The site on this bacterial acylphosphatase posed a problem of charge. Its helices and neighboring strand and loops presented many carboxylates, interspersed with lysines and a few aromatic rings, and any nanobody covering them had to compensate for the water it displaced. The structures and binding effects here were all computed, and no binder was made or assayed.

Target sequence: MVENIKTYKVLLSGRVQGVGFRYFAESVAGKYSVKGYVKNTPVGKVEILCQGEEEEVVAFMDEVRKGPAFSVITGMVNQEVLDNKIYNSFEIKY

Starting nanobody: QVQLVESGGGLVQAGGSLRLSCAASGFTVSNNNMYWYRQAPGKEREWVAAIYWDGDSTRYADSVKGRFTISRDNAKNTVYLQMNSLKPEDTAVYYCNVRIRIGAYDYEKYWGQGTQVTVSA

Backbone model:
């Protein structure tokens, strides 16, 4: 098996909204060929869904943990998603 | 048109070194993510190393960290895998792989034919 597609939902806490996080996440997604979405949550967090080859998804999550220049990440929760939805792009949601 | 040709494999004693080459044609290695995989007899093909199109990022499987180095020479359109401190467990066919963008979010994968590395005790 050469393909090992994984999907993770990532929830980021801290100073993560209003700091350019969605554009940062989109840039990192392009680098690692990762699909899914990023959005702000009503409770002040950032939610990311990332889907791709396992080695790329791991790389994506590691880099996202750094955050953009004005962010402060106080928590990051990752959970594998087992549903069958296939993403064709990486979308910034509002 | 996309071709990847691996070379540099062979028989080496444990503790030795080999440098694999992946000569690419039909695309530019500096514009694409490039990968090494390997497949031992009776096992699934496994990822070994990656070098990313931004030119400054590399990643490695835990089993090879500190021993293997992926690099590229853009003038020769070639990717390398320097393998040091080789172990019998490294015995496998090594494959070069590229993921070429064909749309905003679409990629095609291309594989070389592989080069055999055999590490004797």
């Amino acid at each position: 098996m050469v393909e090992n597609i994984k999907t993770y939902k990532v929830l980021l806490s801290g100073r993560v909204q209003g700091v350019g996080f969605r554009y940062f996440a989109e840039s990192v997604a392009g680098k690692y060929s990762v699909k899914g979405y990023v959005k702000n949550t009503p409770v002040g967090k950032v939610e990311i869904l990332c889907q791709g080859e396992e080695e790329e998804v791991v790389a994506f999550m590691d880099e996202v943990r750094k955050g953009p220049a004005f962010s402060v990440i106080t928590g990051m929760v990752n959970q594998e998603v087992l549903d069958n939805k296939i993403y064709n792009s990486f979308e910034i949601k509002y | 048109q996309v071709q990847l040709v691996e070379s540099g494999g062979g028989l080496v004693q444990a503790g030795g070194s080999l440098r694999l080459s992946c000569a690419a044609s039909g695309f530019t290695v500096s514009n694409n993510n490039m990968y090494w995989y390997r497949q031992a007899p009776g096992k699934e093909r496994e990822w070994v190393a990656a070098i990313y199109w931004d030119g400054d990022s590399t990643r490695y499987a835990d089993s090879v960290k500190g021993r293997f180095t992926i690099s590229r020479d853009n003038a020769k359109n070639t990717v390398y895998l320097q393998m040091n401190s080789l172990k019998p467990e490294d015995t496998a066919v090594y494959y070069c792989n590229v993921r070429i963008r064909i749309g905003a979010y679409d990629y095609e994968k291309y594989w070389g034919q592989g080069t055999q590395v055999t590490v004797s005790a």

Numbering ran sequentially along each chain, without an antibody scheme. Replacements were always in the binder, and each trial was compared with the template, the best design up to then.

## Trial 1

N33S+R99I+Y107V was predicted to give a far worse interface than the template. No reliable pose emerged. Binder N33 had hydrogen-bonded to the target's K31 backbone, R99 had formed salt bridges with target E55 and E56, and Y107 had rested against target S33. Losing charge beside those glutamates was a plausible cause, though not isolated.

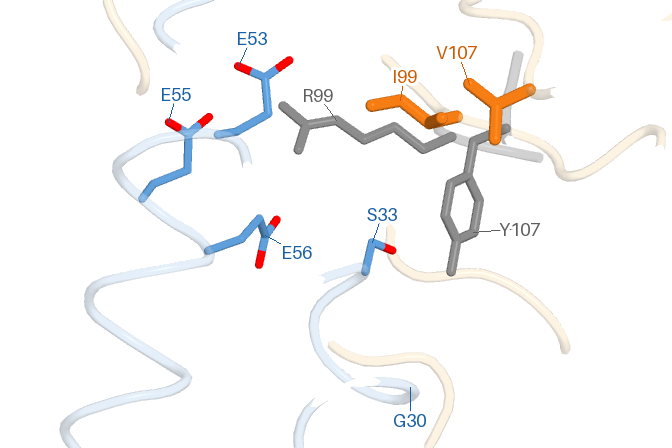
R99I and Y107V overlaid on the earlier pose near target S33, E53, E55 and E56, with old side chains gray, new ones orange and target residues blue. Each close-up shows one of several predicted models, with close polar atoms joined by dashes; some don't hold up in repeat predictions, and the text doesn't count them.

## Trial 2

Y35D was predicted to lower affinity sharply. The CDR1 tyrosine had lain against target E56 and hydrogen-bonded to it. Aspartate probably set a repelling charge beside that glutamate, and the model found no dependable pose.

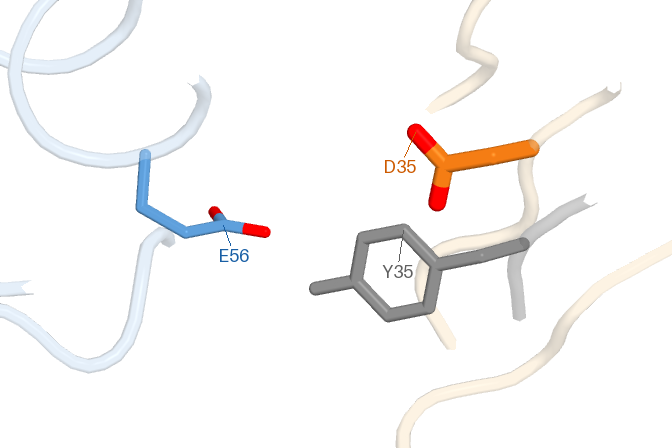
Y35D beside target E56.

## Trial 3

Predicted binding improved with A104R. The CDR3 alanine had made no lasting contact, whereas arginine formed a salt bridge with target E26 and lay against G30. Binder Y105 also gained packing on target A29. The long cation apparently reached an unused carboxylate, and this variant became the template.

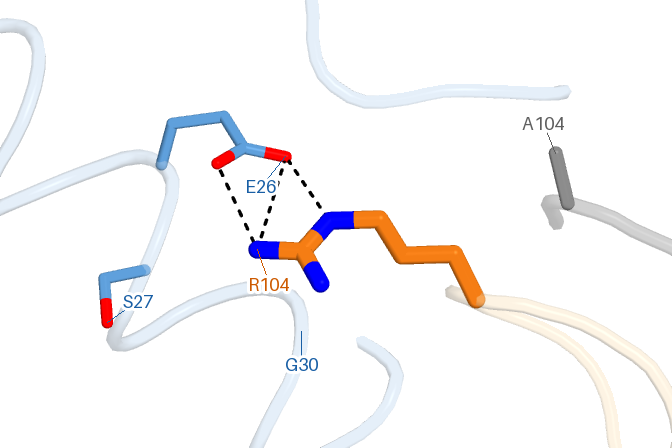
A104R near target E26, S27 and G30.

## Trial 4

The modelled interface of Y35K+R59W+R99L was far worse than the template's. Its pose was uncertain. The replacements removed Y35's hydrogen bond partner for target E56, the CDR2 arginine that paired with target D62, and the CDR3 arginine that bridged target E53, E55 and E56. The new lysine evidently could not compensate.

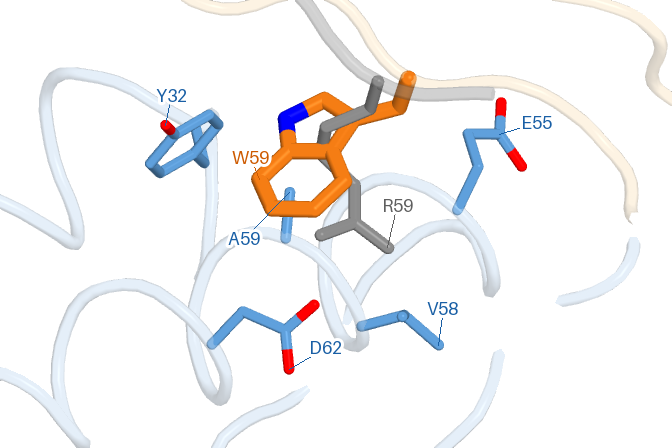
R59W near target Y32, A59 and D62.

## Trial 5

Y52L+R59K+Y105R came out as strongly affinity-lowering in the prediction. No trustworthy pose remained. Binder Y52 had packed against target K31 and Y32, while Y105 had covered target A29, G30, K35, S89 and F90. Lysine preserved the charge at 59, so the lost rings seemed the likelier cause.

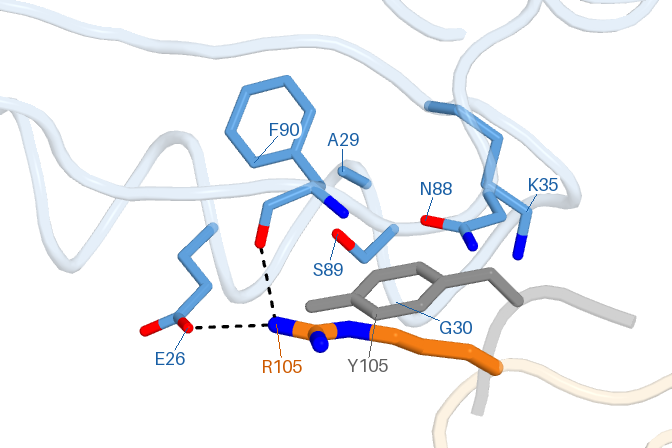
Y105R near target E26, A29, K35 and F90.

## Trial 6

Computed binding improved with S57E+R99K. In CDR2, serine's hydrogen bond to target K31 gave way to a glutamate salt bridge and a hydrogen bond to target Y32, despite the like charge of target E63 nearby. Binder K99 kept arginine's bridges to target E53, E55 and E56, and framework Y37 gained packing on E55. Their shares of the gain were unresolved, and both replacements entered the template.

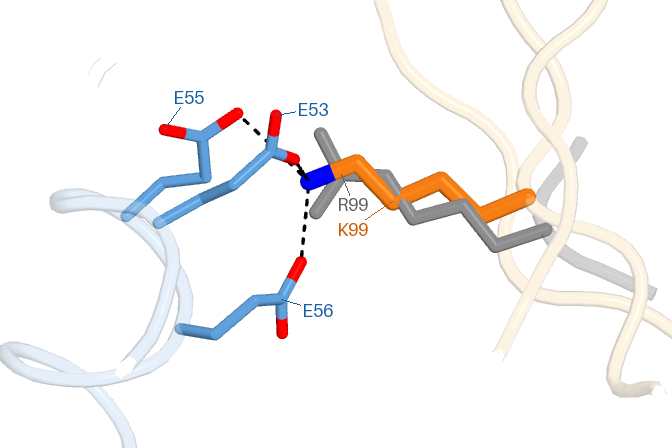
R99K among target E53, E55 and E56.

## Trial 7

Y105K was expected to make a far poorer interface than the template. The pose could no longer be assigned. The tyrosine had hydrogen-bonded to target E26 and filled the patch from A29 and G30 to F90. A flexible cation probably could not replace that broad ring, particularly beside target K35.

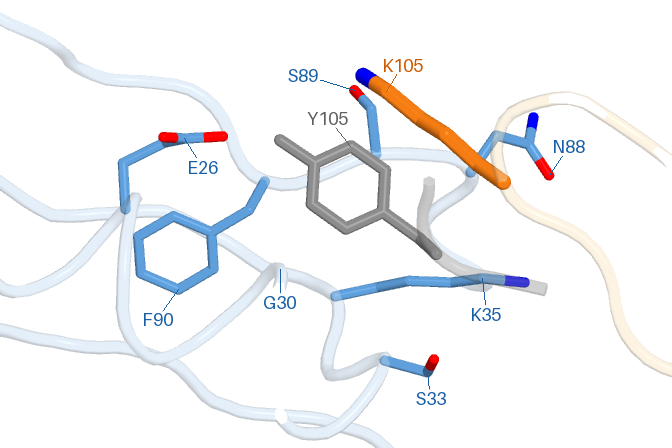
Y105K overlaid on the earlier pose near target E26, K35 and F90.

## Trial 8

R104A was predicted to reduce affinity. Alanine gave up the salt bridge to target E26 and only grazed G30, and binder Y105 lost its own hydrogen bond to E26. The reversal supported keeping arginine.

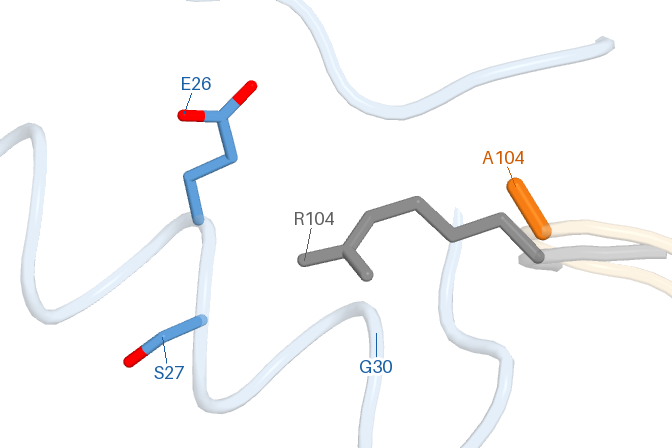
R104A near target E26, S27 and G30.

## Trial 9

Predicted binding was severely impaired by Y35W+R101N+Y107F. The model settled on no clear pose. Binder Y35, R101 and Y107 had hydrogen-bonded to target E56, the G30 backbone and E53, respectively. A bulkier ring, a shorter side chain and a missing hydroxyl could each have contributed.

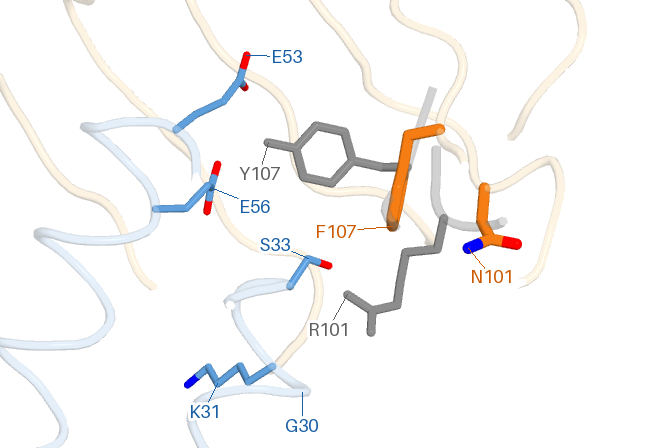
Y107F and R101N overlaid on the earlier pose near target G30, S33 and E53.

## Trial 10

The computed interface of R101K was better than the template's. This CDR3 lysine kept the hydrogen bond to the target's G30 backbone and added one to target S33. Its compact ammonium group may have fitted between those acceptors better than guanidinium did. K101 was carried forward.

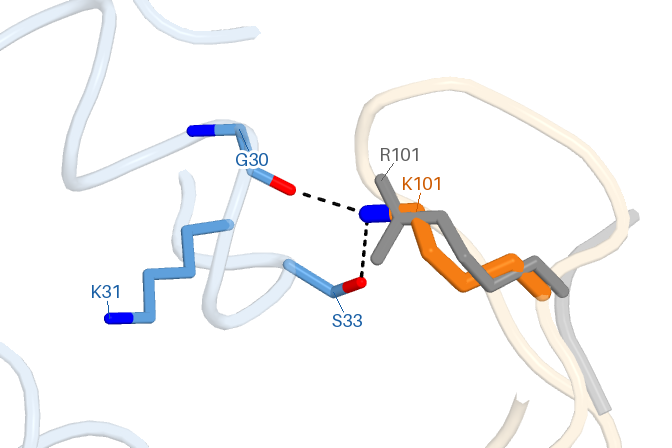
R101K near target G30, K31 and S33.

## Trial 11

Y35F+R104S was modelled as strongly affinity-lowering. Phenylalanine still packed on target E56 but could not hydrogen-bond to it. Serine lost the bridge to target E26, and binder K101 lost its bond to target S33. Removing R104 alone had cost less in an earlier template, suggesting that the Y35 hydroxyl also mattered.

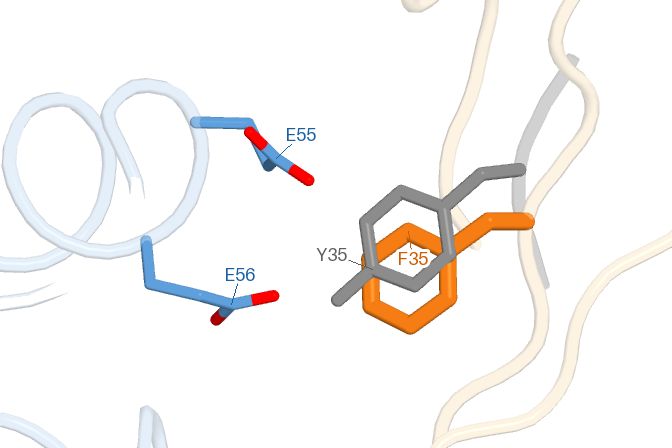
Y35F beside target E55 and E56.

## Trial 12

Predicted binding was essentially unchanged by N31S. Neither residue at this CDR1 position made a persistent target contact, although binder D54 stopped packing on target K31. The template was retained.

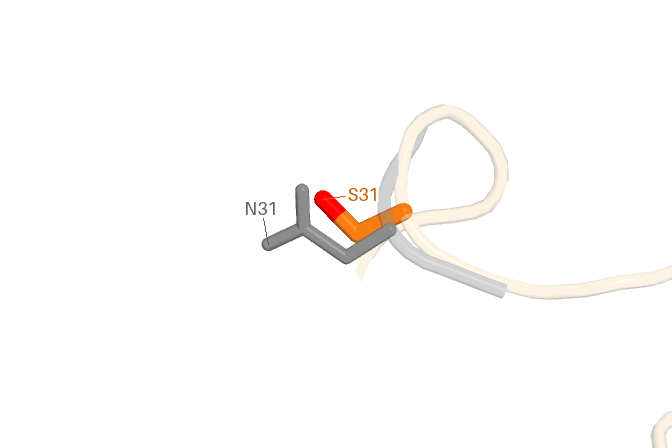
N31S, with no target residue close enough to draw.

## Trial 13

K109G was predicted to leave the interface far worse than the template's. The CDR3 lysine had packed on target E53 and formed a salt bridge with it. Glycine did neither, and binder K99 also lost its bridge to target E56. Added backbone flexibility may have spread the disturbance.

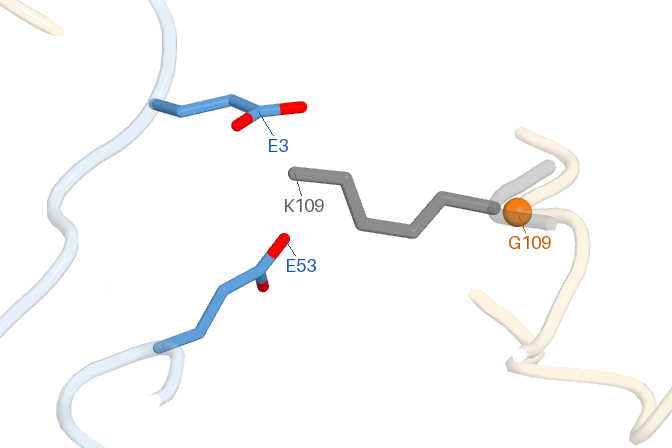
K109G near target E3 and E53.

## Trial 14

E57R+R59H+Y105F was expected to lower affinity. Binder R57 paired with target E63 but brought a like charge near target K31. H59 traded the salt bridge with target D62 for a hydrogen bond. F105 preserved the ring's packing but lost the hydrogen bonds to target E26 and the F90 backbone. The individual costs could not be separated.

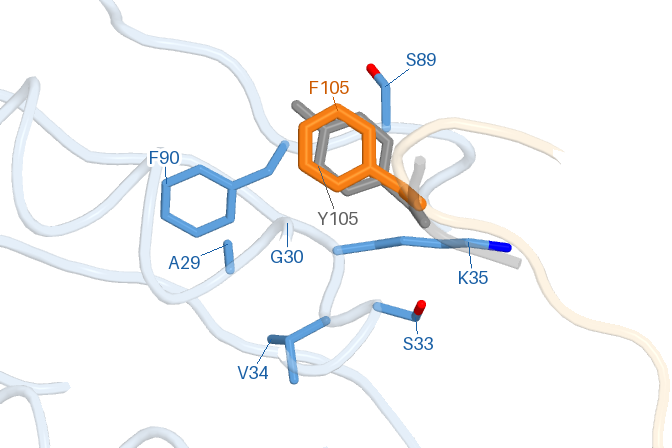
Y105F near target A29, G30, K35 and F90.

## Trial 15

Modelled binding improved with N31S+W53R+I102T. None of these positions, in CDR1, CDR2 and CDR3 respectively, touched the target steadily before or after. Binder E57 regained a hydrogen bond to target Y32, while D54 lost its packing and salt bridge with target K31. The contacts did not explain the gain, and N31S alone had been neutral. All three replacements joined the template.

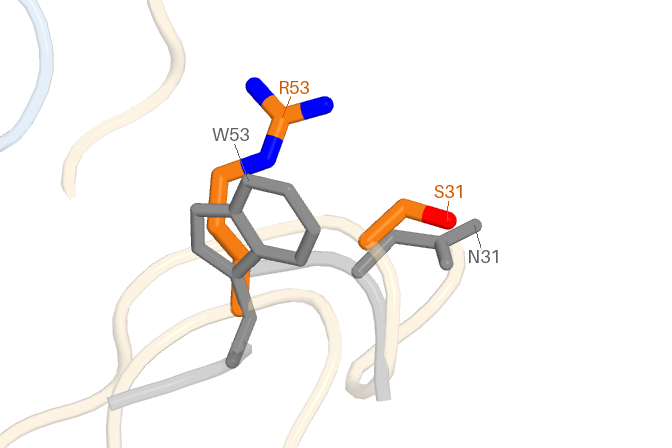
N31S and W53R, with no target residue close enough to draw.

## Trial 16

The predicted interface of Y52V was worse than the template's. The CDR2 tyrosine had packed against target Y32, whereas valine only brushed K31 and Y32. It was probably too short to sustain that contact.

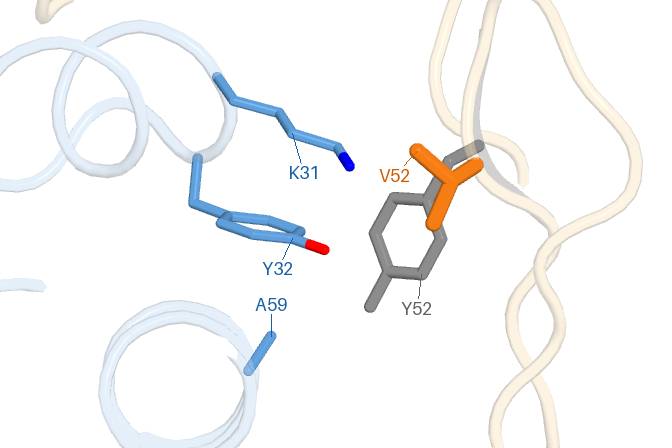
Y52V near target K31, Y32 and A59.

## Trial 17

E57K+Y105P was computed to weaken affinity greatly. No credible pose was found. Lysine reversed the charge that had paired with target K31, and proline removed the ring lying against target F90 while constraining the CDR3 backbone. The Y105K result suggested that losing the ring could have sufficed.

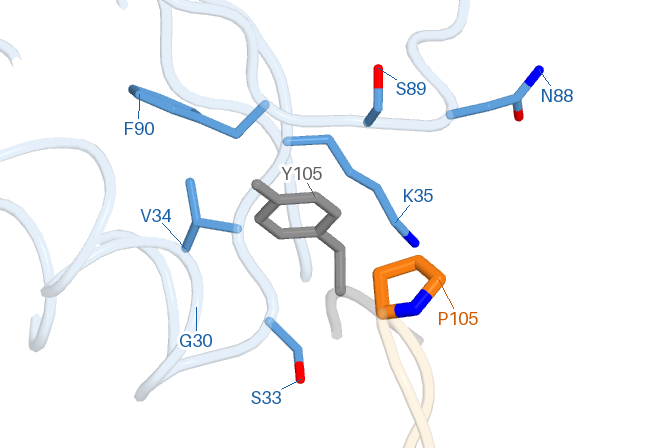
Y105P near target G30, K35, S89 and F90.

## The resulting design

The best design came from trial 15 and carried N31S+W53R+S57E+R99K+R101K+I102T+A104R. Its interface was modelled with confidence, and it was predicted to bind far better than the starting nanobody.

Final nanobody: QVQLVESGGGLVQAGGSLRLSCAASGFTVSSNNMYWYRQAPGKEREWVAAIYRDGDETRYADSVKGRFTISRDNAKNTVYLQMNSLKPEDTAVYYCNVKIKTGRYDYEKYWGQGTQVTVSA

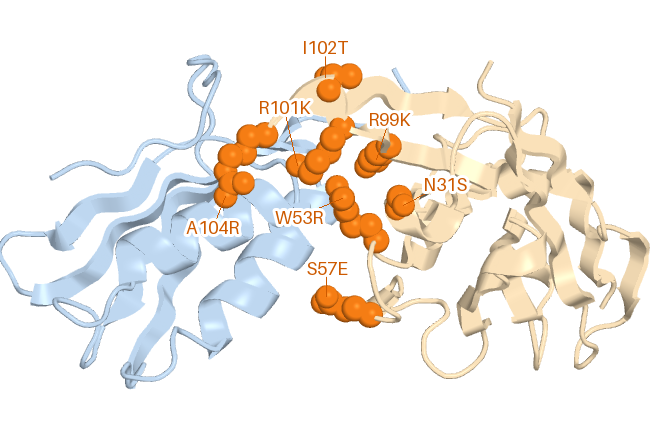
The final complex, with the target pale blue, the binder pale orange and side chains differing from the start as orange spheres.

The predictions favored long cations in CDR3 facing the target's carboxylates: binder K99 among E53, E55 and E56, K109 beside E3 and E53, and R104 at E26. Lysine was preferred to arginine at binder 101, against target G30 and S33. Charge matching was local, since the final model also paired binder R59 with target D62, and the acidic E57 and D106 with target K31 and K35.

Tyrosines supplied packing, often with a hydrogen bond: binder Y35 on target E56, Y37 on E55, Y52 on Y32, Y107 on S33 and E53, and Y105 across the patch from A29 to F90. The predictions argued against an acid at binder 35, a small side chain at 52, 104 or 109, and loss of the ring at 105, even for a positive charge. Hydrophobic residues at 99 also appeared unfavorable, although they were tried only alongside other replacements.